# Side-chain choices in a minibinder against YjcQ

The target was the YjcQ protein from Erysipelothrix: MKLNIDCVRDILLHLEHTEPTITFEDLSLNDLQNTNDIKECMDHLHKMHQANIVTLSSTDSENPSIQLTQNGKNLIEAVKDTNLYNEFKNEINQKYPIYTVEIFAYGLFAYRSTRYGY

The starting design was a 92-residue minibinder: SEDYKEIKEIAFDILFAAMMILENNEEEAEVPLGDDILIVRRDKERGNFIATFKGKEYILYRDKDGFLFIKAAESGDKLKLDVPKDYAAKLQ

Predicted structure:
Amino acid sequence: MKLNIDCVRDILLHLEHTEPTITFEDLSLNDLQNTNDIKECMDHLHKMHQANIVTLSSTDSENPSIQLTQNGKNLIEAVKDTNLYNEFKNEINQKYPIYTVEIFAYGLFAYRSTRYGY
Amino acid sequence: SEDYKEIKEIAFDILFAAMMILENNEEEAEVPLGDDILIVRRDKERGNFIATFKGKEYILYRDKDGFLFIKAAESGDKLKLDVPKDYAAKLQ
């Protein structure tokens, strides 16, 4: 499934306000503005796992337990700034049609420290 | 410093190109920036990346403490990138 970075942001903002570890079923029961269905949410959790933004542990592949990594916590603090997030997203989407969650996070941190507002 | 100002303008692009090189397991990336082209290549022996832009060379490297920097090769002017250390460690 094609990366929807807004879906990643919505999941991260939701996870900030939950218990440190929750199941996919608990996550999917919440209202996520940019997530269209359960399948998109699960796909993006795997993309976030590949980027070391979350850990996924499972005795049941359809209902993994989800936990933020330190990288995930750091990314939350950056994406919470709506102006920073949207400004960077617009720039990277104009320059690069395809990227991973890891590349987005890396670029966002660099953008914040070099060109954003400072 | 003119080199410092240039580093600030292209630092994001240097870092992003370096990550694309690693992600795609390539040796080099070319990034059009206006009428100019930024070329970033891997220096496997030093674990660094070398960027060329407008006839000048810049080096993306980790210092001994694990922080990321971009340095203008000729002048030595440098900028520290505020990137978490776990991310910086992946640029090798």

The site was mostly helical. Binder helix 1 lay across a hydrophobic patch that included target Phe88, Tyr96, Ile103, Tyr106 and Ala110, with target Lys95 and Arg115 alongside. Binder helix 2 and the preceding loop reached target Asn71, Glu102, Tyr106, Phe109 and Ser113. All structures and effects on binding here were computed, so they are plausible estimates rather than measurements.

## The two binder helices

The first variant combined D13P and Y87R. Binder Asp13, in helix 1, had formed salt bridges with target Lys95 and Arg115, while Tyr87, in helix 2, had rested against target Asn71, Ala105, Tyr106 and Phe109. Judged against the starting design, its predicted hold was far looser. No reliable bound arrangement emerged, so the contacts could not show why.

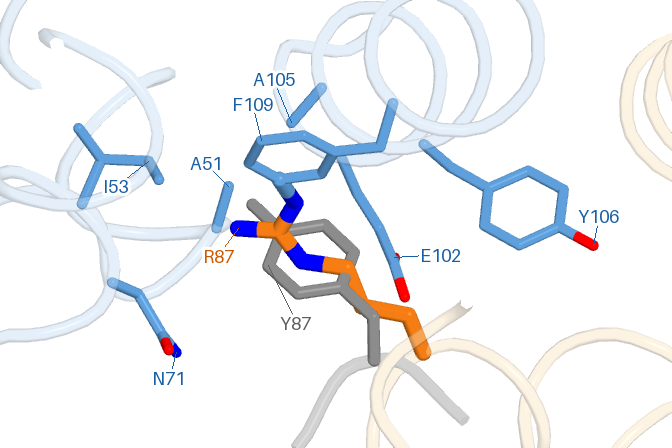
Y87R near target Asn71, Tyr106 and Phe109, with the old side chain in gray, the new one in orange and target residues in blue. Only one of the repeated predictions is pictured each time, with dashes for its possible hydrogen bonds; some don't hold up in repeat predictions, and the text doesn't count them.

L15P replaced a helix 1 leucine that touched target Ala110. With this substitution, affinity was predicted to hold about steady. The proline met target Tyr106 instead, and binder Leu79 reached target Thr114. Such adjustments may have offset proline's usual cost in a helix.

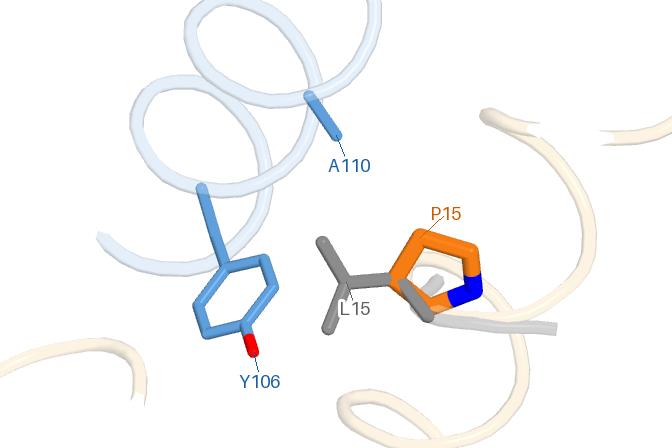
L15P beside target Tyr106 and Ala110.

D13G and L68M changed the salt-bridging aspartate and a strand 5 leucine that grazed target Tyr106. Set against the running best, this variant was a weaker binder in the prediction. It could not be placed with confidence, though glycine's flexibility and lack of charge were plausible causes.

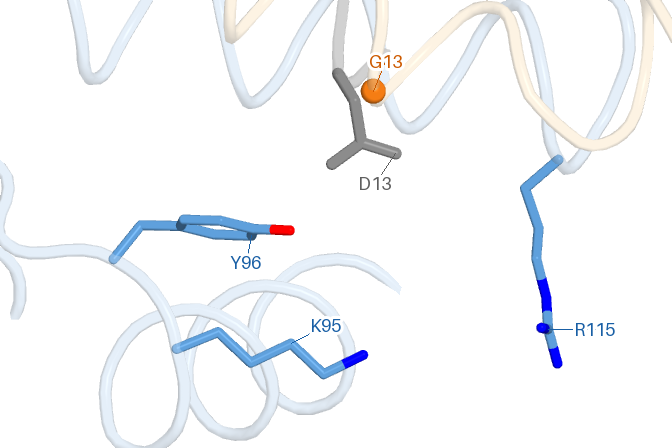
D13G near target Lys95, Tyr96 and Arg115.

## The hydrophobic patch and its edges

M19F exchanged a helix 1 methionine lying against target Tyr106. The variant was predicted to engage the target about as strongly as the running best did. Phenylalanine kept the same partner, suggesting that either hydrophobic side chain could serve.

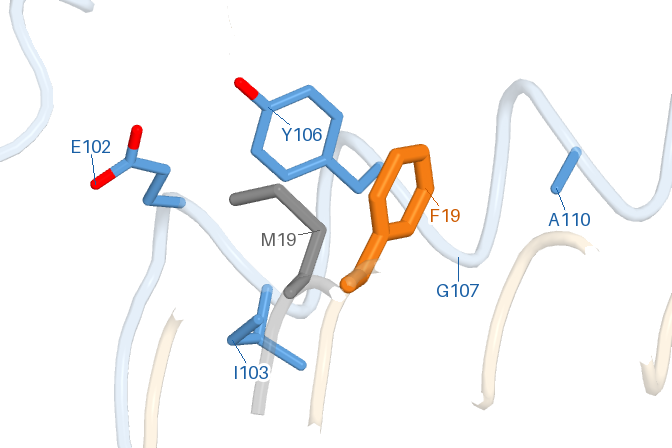
M19F among target Glu102, Ile103 and Tyr106.

F16V came with V83I. Binder Phe16 had touched target Ile92, Tyr96, Ile103 and Gly107, and Val83, in the binder's loop, had touched target Tyr106 and Ala110. Judged against the running best, the modelled hold was firmer, and both substitutions were carried forward. Val16 kept only target Tyr96, Ile83 met target Phe109 and Ala110, and binder Asp13 gained a hydrogen bond to target Tyr96. A smaller residue may have let helix 1 settle better, but either substitution could have been responsible.

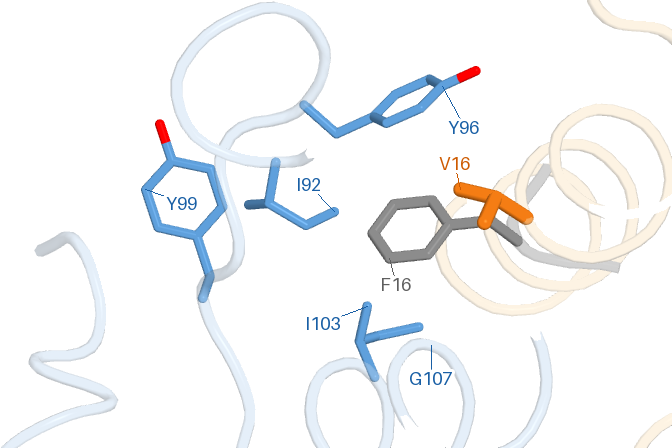
F16V facing target Ile92, Tyr96, Ile103 and Gly107.

E23D shortened a helix 1 glutamate that touched target Ile103 near the like-charged Glu102, and D86S replaced a helix 2 aspartate against target Asn71. With both in place, computed affinity stayed about level. Binder Asp23 still touched target Ile103 and Ser86 hydrogen-bonded to target Asn71, so each apparently filled its predecessor's role.

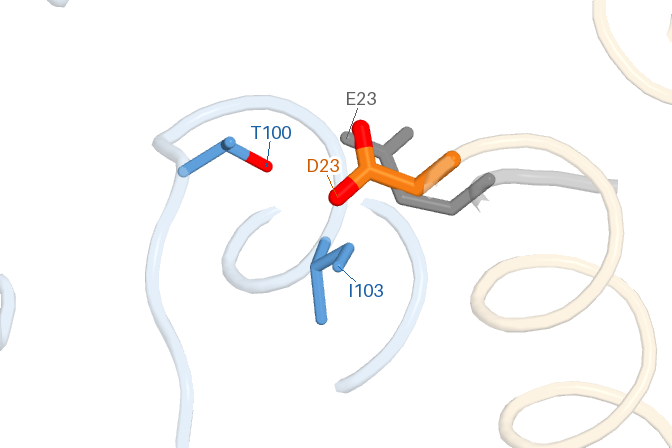
E23D beside target Thr100 and Ile103.

D13Q was paired with Y87I. Binder Asp13 had bonded to target Lys95, Tyr96 and Arg115, and Tyr87 had lain against target Asn71, Ala105, Tyr106 and Phe109. Set against the running best, the variant was predicted to be a far weaker binder. It gave no trustworthy complex. Glutamine cannot form salt bridges, which may have contributed.

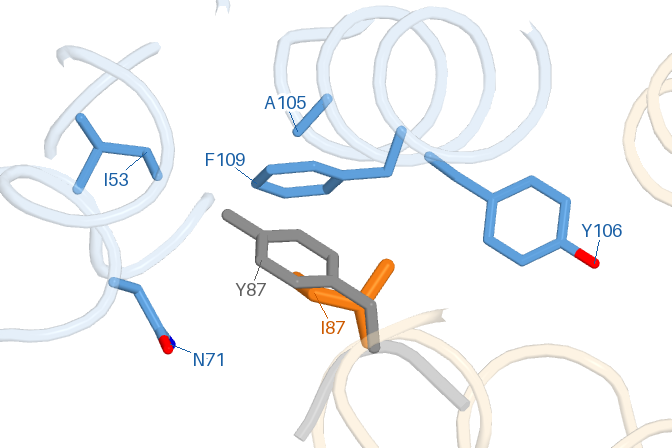
Y87I near target Asn71, Ala105, Tyr106 and Phe109.

D13S and Y87Q put neutral polar residues at those same two contact points. In the prediction, this variant engaged the target far less strongly than the running best did. Its placement was also uncertain, and the effects of removing a charge and a ring could not be separated.

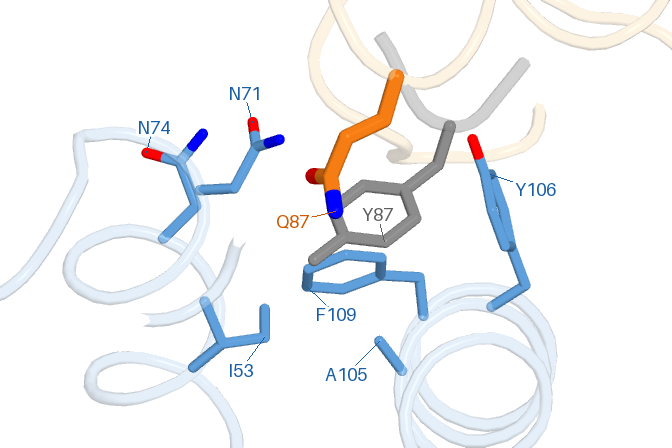
Y87Q near target Asn71, Asn74, Tyr106 and Phe109.

L15V trimmed a leucine that by then touched target Tyr106 and Ala110, while K90L replaced a helix 2 lysine salt-bridged to target Glu102. Judged against the running best, the predicted hold was far firmer, and both were kept. Binder Val15 retained both partners, Leu90 leaned on target Tyr106, and binder Lys8, Phe12 and Met19 made new contacts. Helix 1 may have seated better, although this pair alone could not assign the credit.

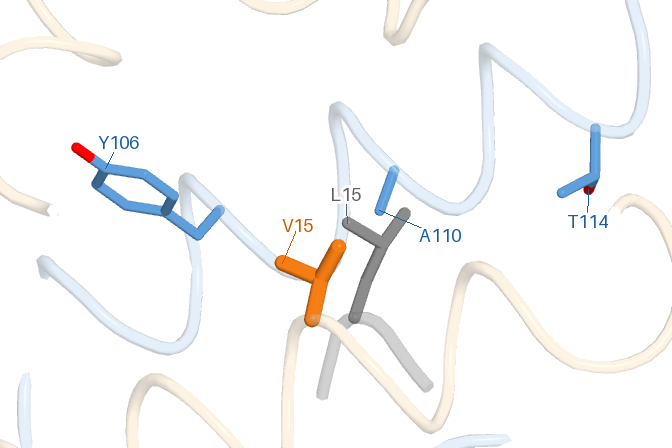
L15V facing target Tyr106, Ala110 and Thr114.

Y4W replaced a helix 1 tyrosine hydrogen-bonded to the backbone of target Tyr118, and L33F enlarged a strand 1 leucine that brushed target Lys95. With this pair, affinity was expected to fall. Binder Trp4 found no stable partner, and Phe33 only skimmed target Arg115. The added bulk apparently did not repay the lost hydrogen bond.

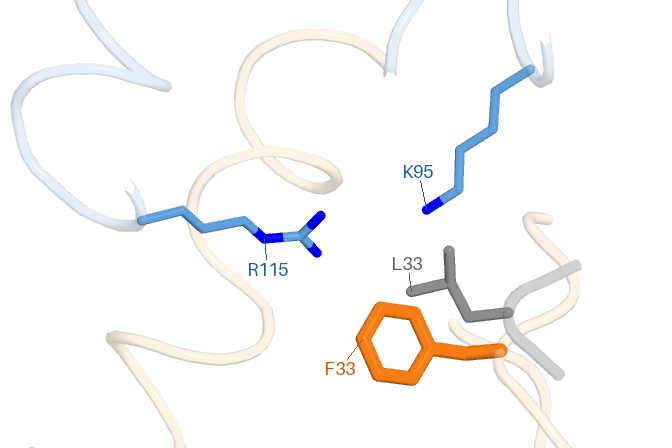
L33F near target Lys95 and Arg115.

D13P came next with D86N. Binder Asp13 had bonded to target Lys95 and Tyr96, while Asp86 had lightly touched target Gln70 and Asn71. Set against the running best, the variant was modelled as a weaker binder. Asn86 hydrogen-bonded to target Asn71, but Pro13 merely grazed target Tyr96, making the loss of Asp13's polar bonds the likelier cause.

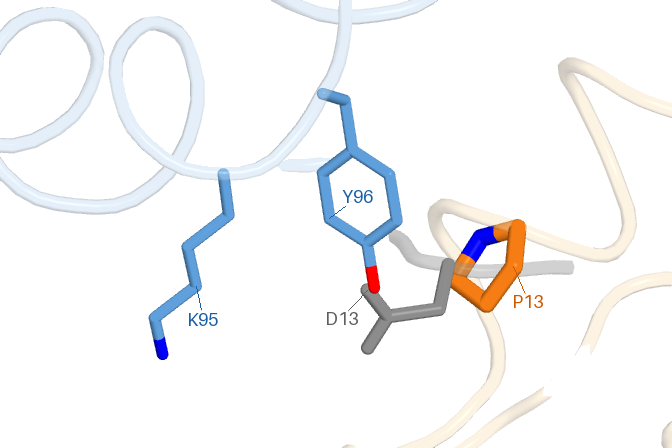
D13P beside target Lys95 and Tyr96.

## Helix 2, its loop and the salt bridges

D82T was combined with Y87M. Binder Asp82, in the loop, had made backbone hydrogen bonds to target Arg112 and Ser113 and a salt bridge to that arginine. Binder Tyr87 had touched target Ile53, Asn71, Ala105, Tyr106 and Phe109, hydrogen-bonding to the Asn71 backbone. The variant was predicted to engage the target more strongly than the running best did, and it took over that role. Thr82 kept the bond to target Ser113, and Met87 fitted against target Asn71, Tyr106 and Phe109. A flexible hydrophobic chain may have suited that surface, though the pair did not isolate it.

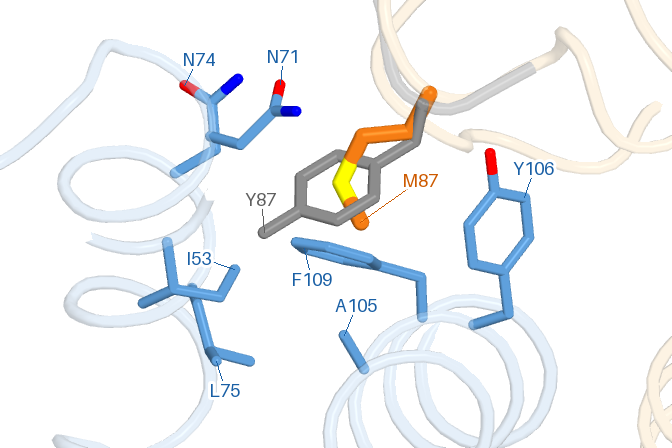
Y87M among target Ile53, Asn71, Tyr106 and Phe109.

D13E lengthened the aspartate bonded to target Lys95 and Tyr96, and L79F replaced a strand 6 leucine just reaching target Thr114. Judged against the running best, the computed hold was far looser. Binder Glu13 paired with target Arg115 instead, while Phe79 lay on target Ser113 and Thr114. Charge alone may have been insufficient at position 13, or the new ring may have shifted the binder.

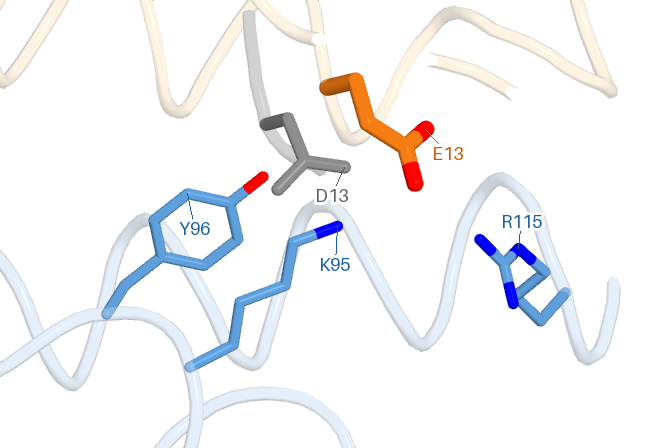
D13E near target Lys95, Tyr96 and Arg115.

V15I enlarged the valine against target Tyr106 and Ala110, and M87N replaced the methionine against target Asn71, Tyr106 and Phe109. With these substitutions, affinity was predicted to fall steeply. Both new residues lost contact with target Tyr106. Asparagine was probably too short and polar for this surface, though isoleucine may also have fitted poorly.

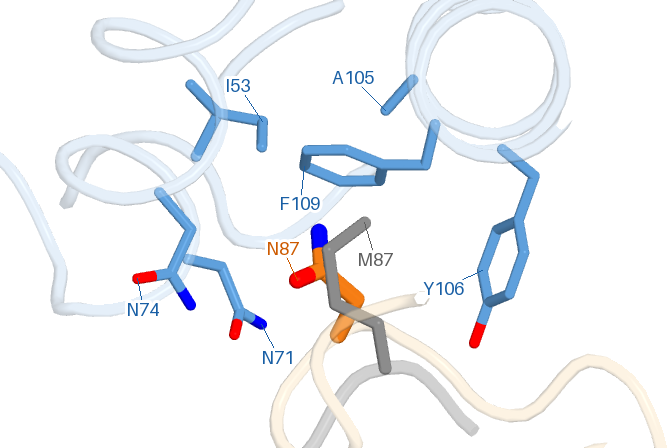
M87N near target Asn71, Tyr106 and Phe109.

L90K returned lysine to the position where leucine touched target Tyr106. Set against the running best, the variant was a stronger binder in the prediction, and it was carried forward. Binder Lys90 regained its salt bridge to target Glu102, and binder Glu9 formed one with target Arg115. Charge pairing probably explained the gain, which also suggested that L15V had driven the earlier improvement with K90L.

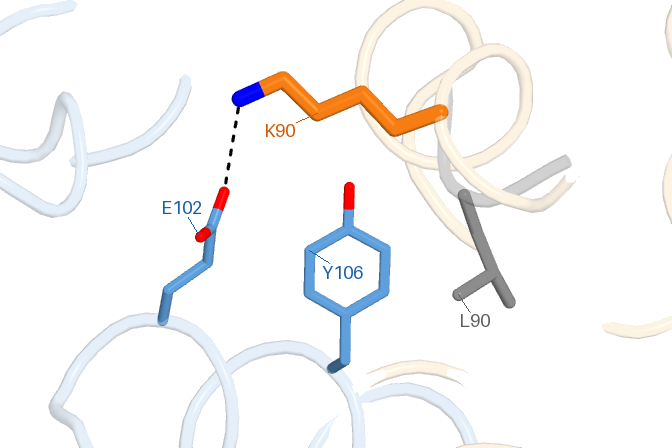
L90K beside target Glu102 and Tyr106.

M87Y put tyrosine back where methionine now touched target Asn71, Ala105, Tyr106 and Phe109. As modelled, the variant engaged the target less strongly than the running best did. Tyrosine kept those partners and hydrogen-bonded to the backbone of target Asn71, but binder Asp86 lost its own bond to that residue. This single substitution isolated a preference for methionine, perhaps because the rigid ring disturbed its neighbors.

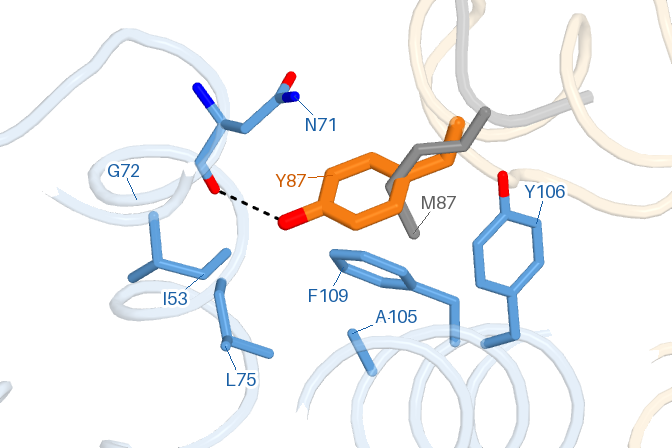
M87Y among target Asn71, Ala105, Tyr106 and Phe109.

T82K and D86N changed residues hydrogen-bonded to target Ser113 and Asn71, respectively. Judged against the running best, the predicted hold was neither clearly firmer nor looser, and the pair was not kept. Both bonds survived, which probably mattered more than binder Lys82's new reach to target Gly117 and Tyr118.

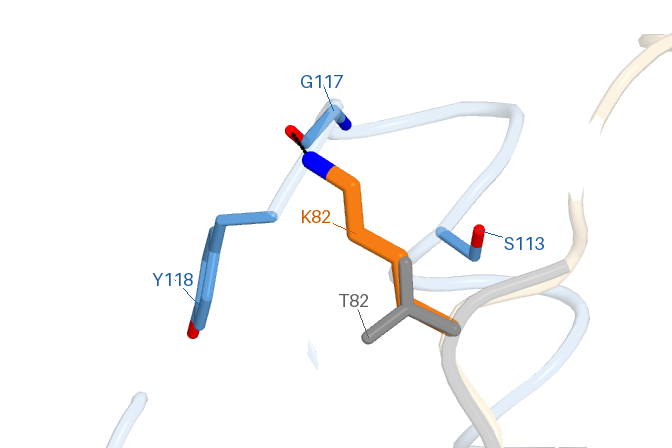
T82K near target Ser113, Gly117 and Tyr118.

## Nonpolar contacts from helix 1 and the loop

A11L enlarged a helix 1 alanine against target Thr114, and P84L replaced a loop proline against target Asn74 and Phe109. With both present, affinity was expected to drop sharply. No dependable bound structure was available to explain it. Crowding at position 11 and a floppier loop were both possible.

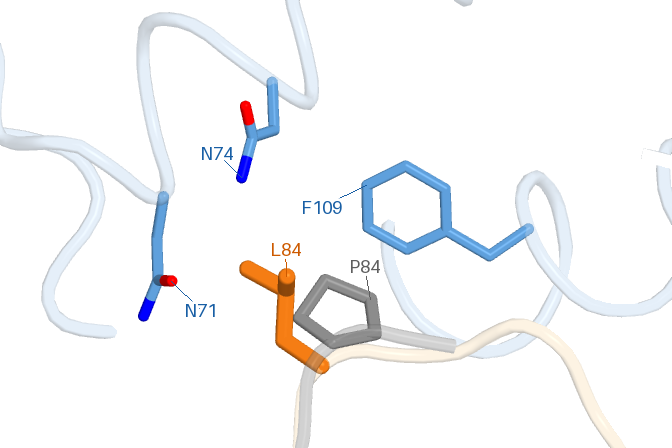
P84L near target Asn71, Asn74 and Phe109.

F12R and V16K placed positive charges in helix 1. Binder Phe12 had touched target Phe88, Glu91, Lys95, Ala110 and Tyr111, and Val16 had touched target Tyr96 and Ile103. Set against the running best, this was predicted to be a far weaker binder. Arg12 bonded to target Glu91 and Thr114 but left Phe88, and Lys16 kept only target Tyr96. The new polar bonds probably could not offset putting charges on a hydrophobic patch.

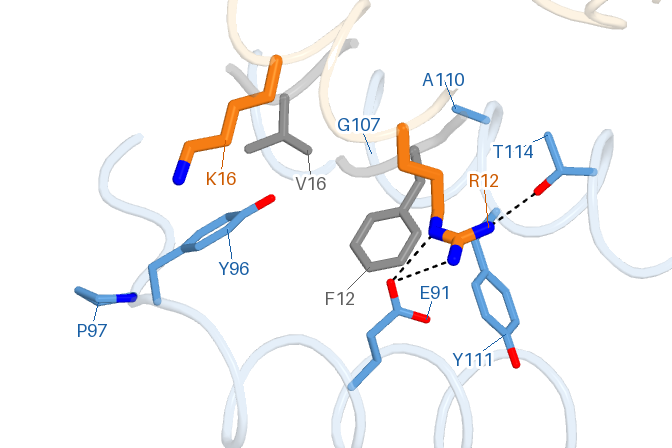
F12R and V16K near target Glu91, Tyr96, Ala110, Tyr111 and Thr114.

## The whole interface

The best design carried L15V, F16V, D82T, V83I and Y87M, and it was predicted to bind far more strongly than the start.

Its sequence was: SEDYKEIKEIAFDIVVAAMMILENNEEEAEVPLGDDILIVRRDKERGNFIATFKGKEYILYRDKDGFLFIKAAESGDKLKLTIPKDMAAKLQ

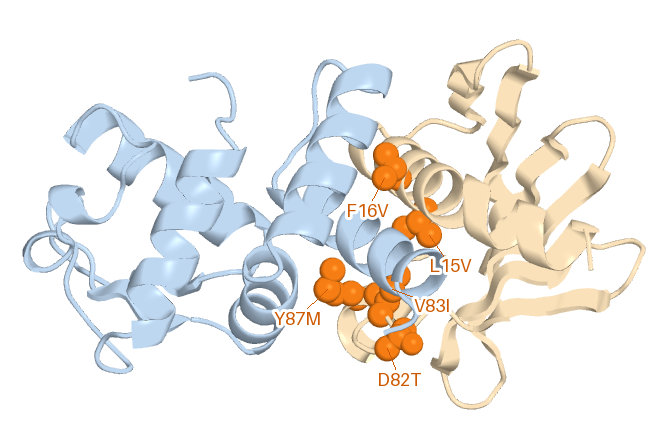
The final complex, with the target in pale blue, the binder in pale orange and side chains that differ from the start as orange spheres.

The predictions favored a hydrophobic face on binder helix 1, with Phe12 against target Phe88 and Tyr111 and compact residues at positions 11, 15 and 16, although that evidence came mostly from paired substitutions. Position 19 accepted methionine or phenylalanine. Position 13 appeared to need aspartate, bonded to target Lys95 and Tyr96. Every variant that replaced it fared worse, even with glutamate, though none changed it alone.

In the binder's loop and helix 2, the favored design covered target Phe109 with Ile83, Pro84 and Met87. The clearest preferences were methionine over tyrosine at position 87 and lysine over leucine at position 90, opposite target Glu102. Binder positions 23, 82 and 86 tolerated other polar residues. The predictions argued against added bulk at positions 4, 11, 33 and 79, replacing Pro84, charges at 12 and 16, and strongly polar side chains at 87, with the caution that each was tested only as part of a pair.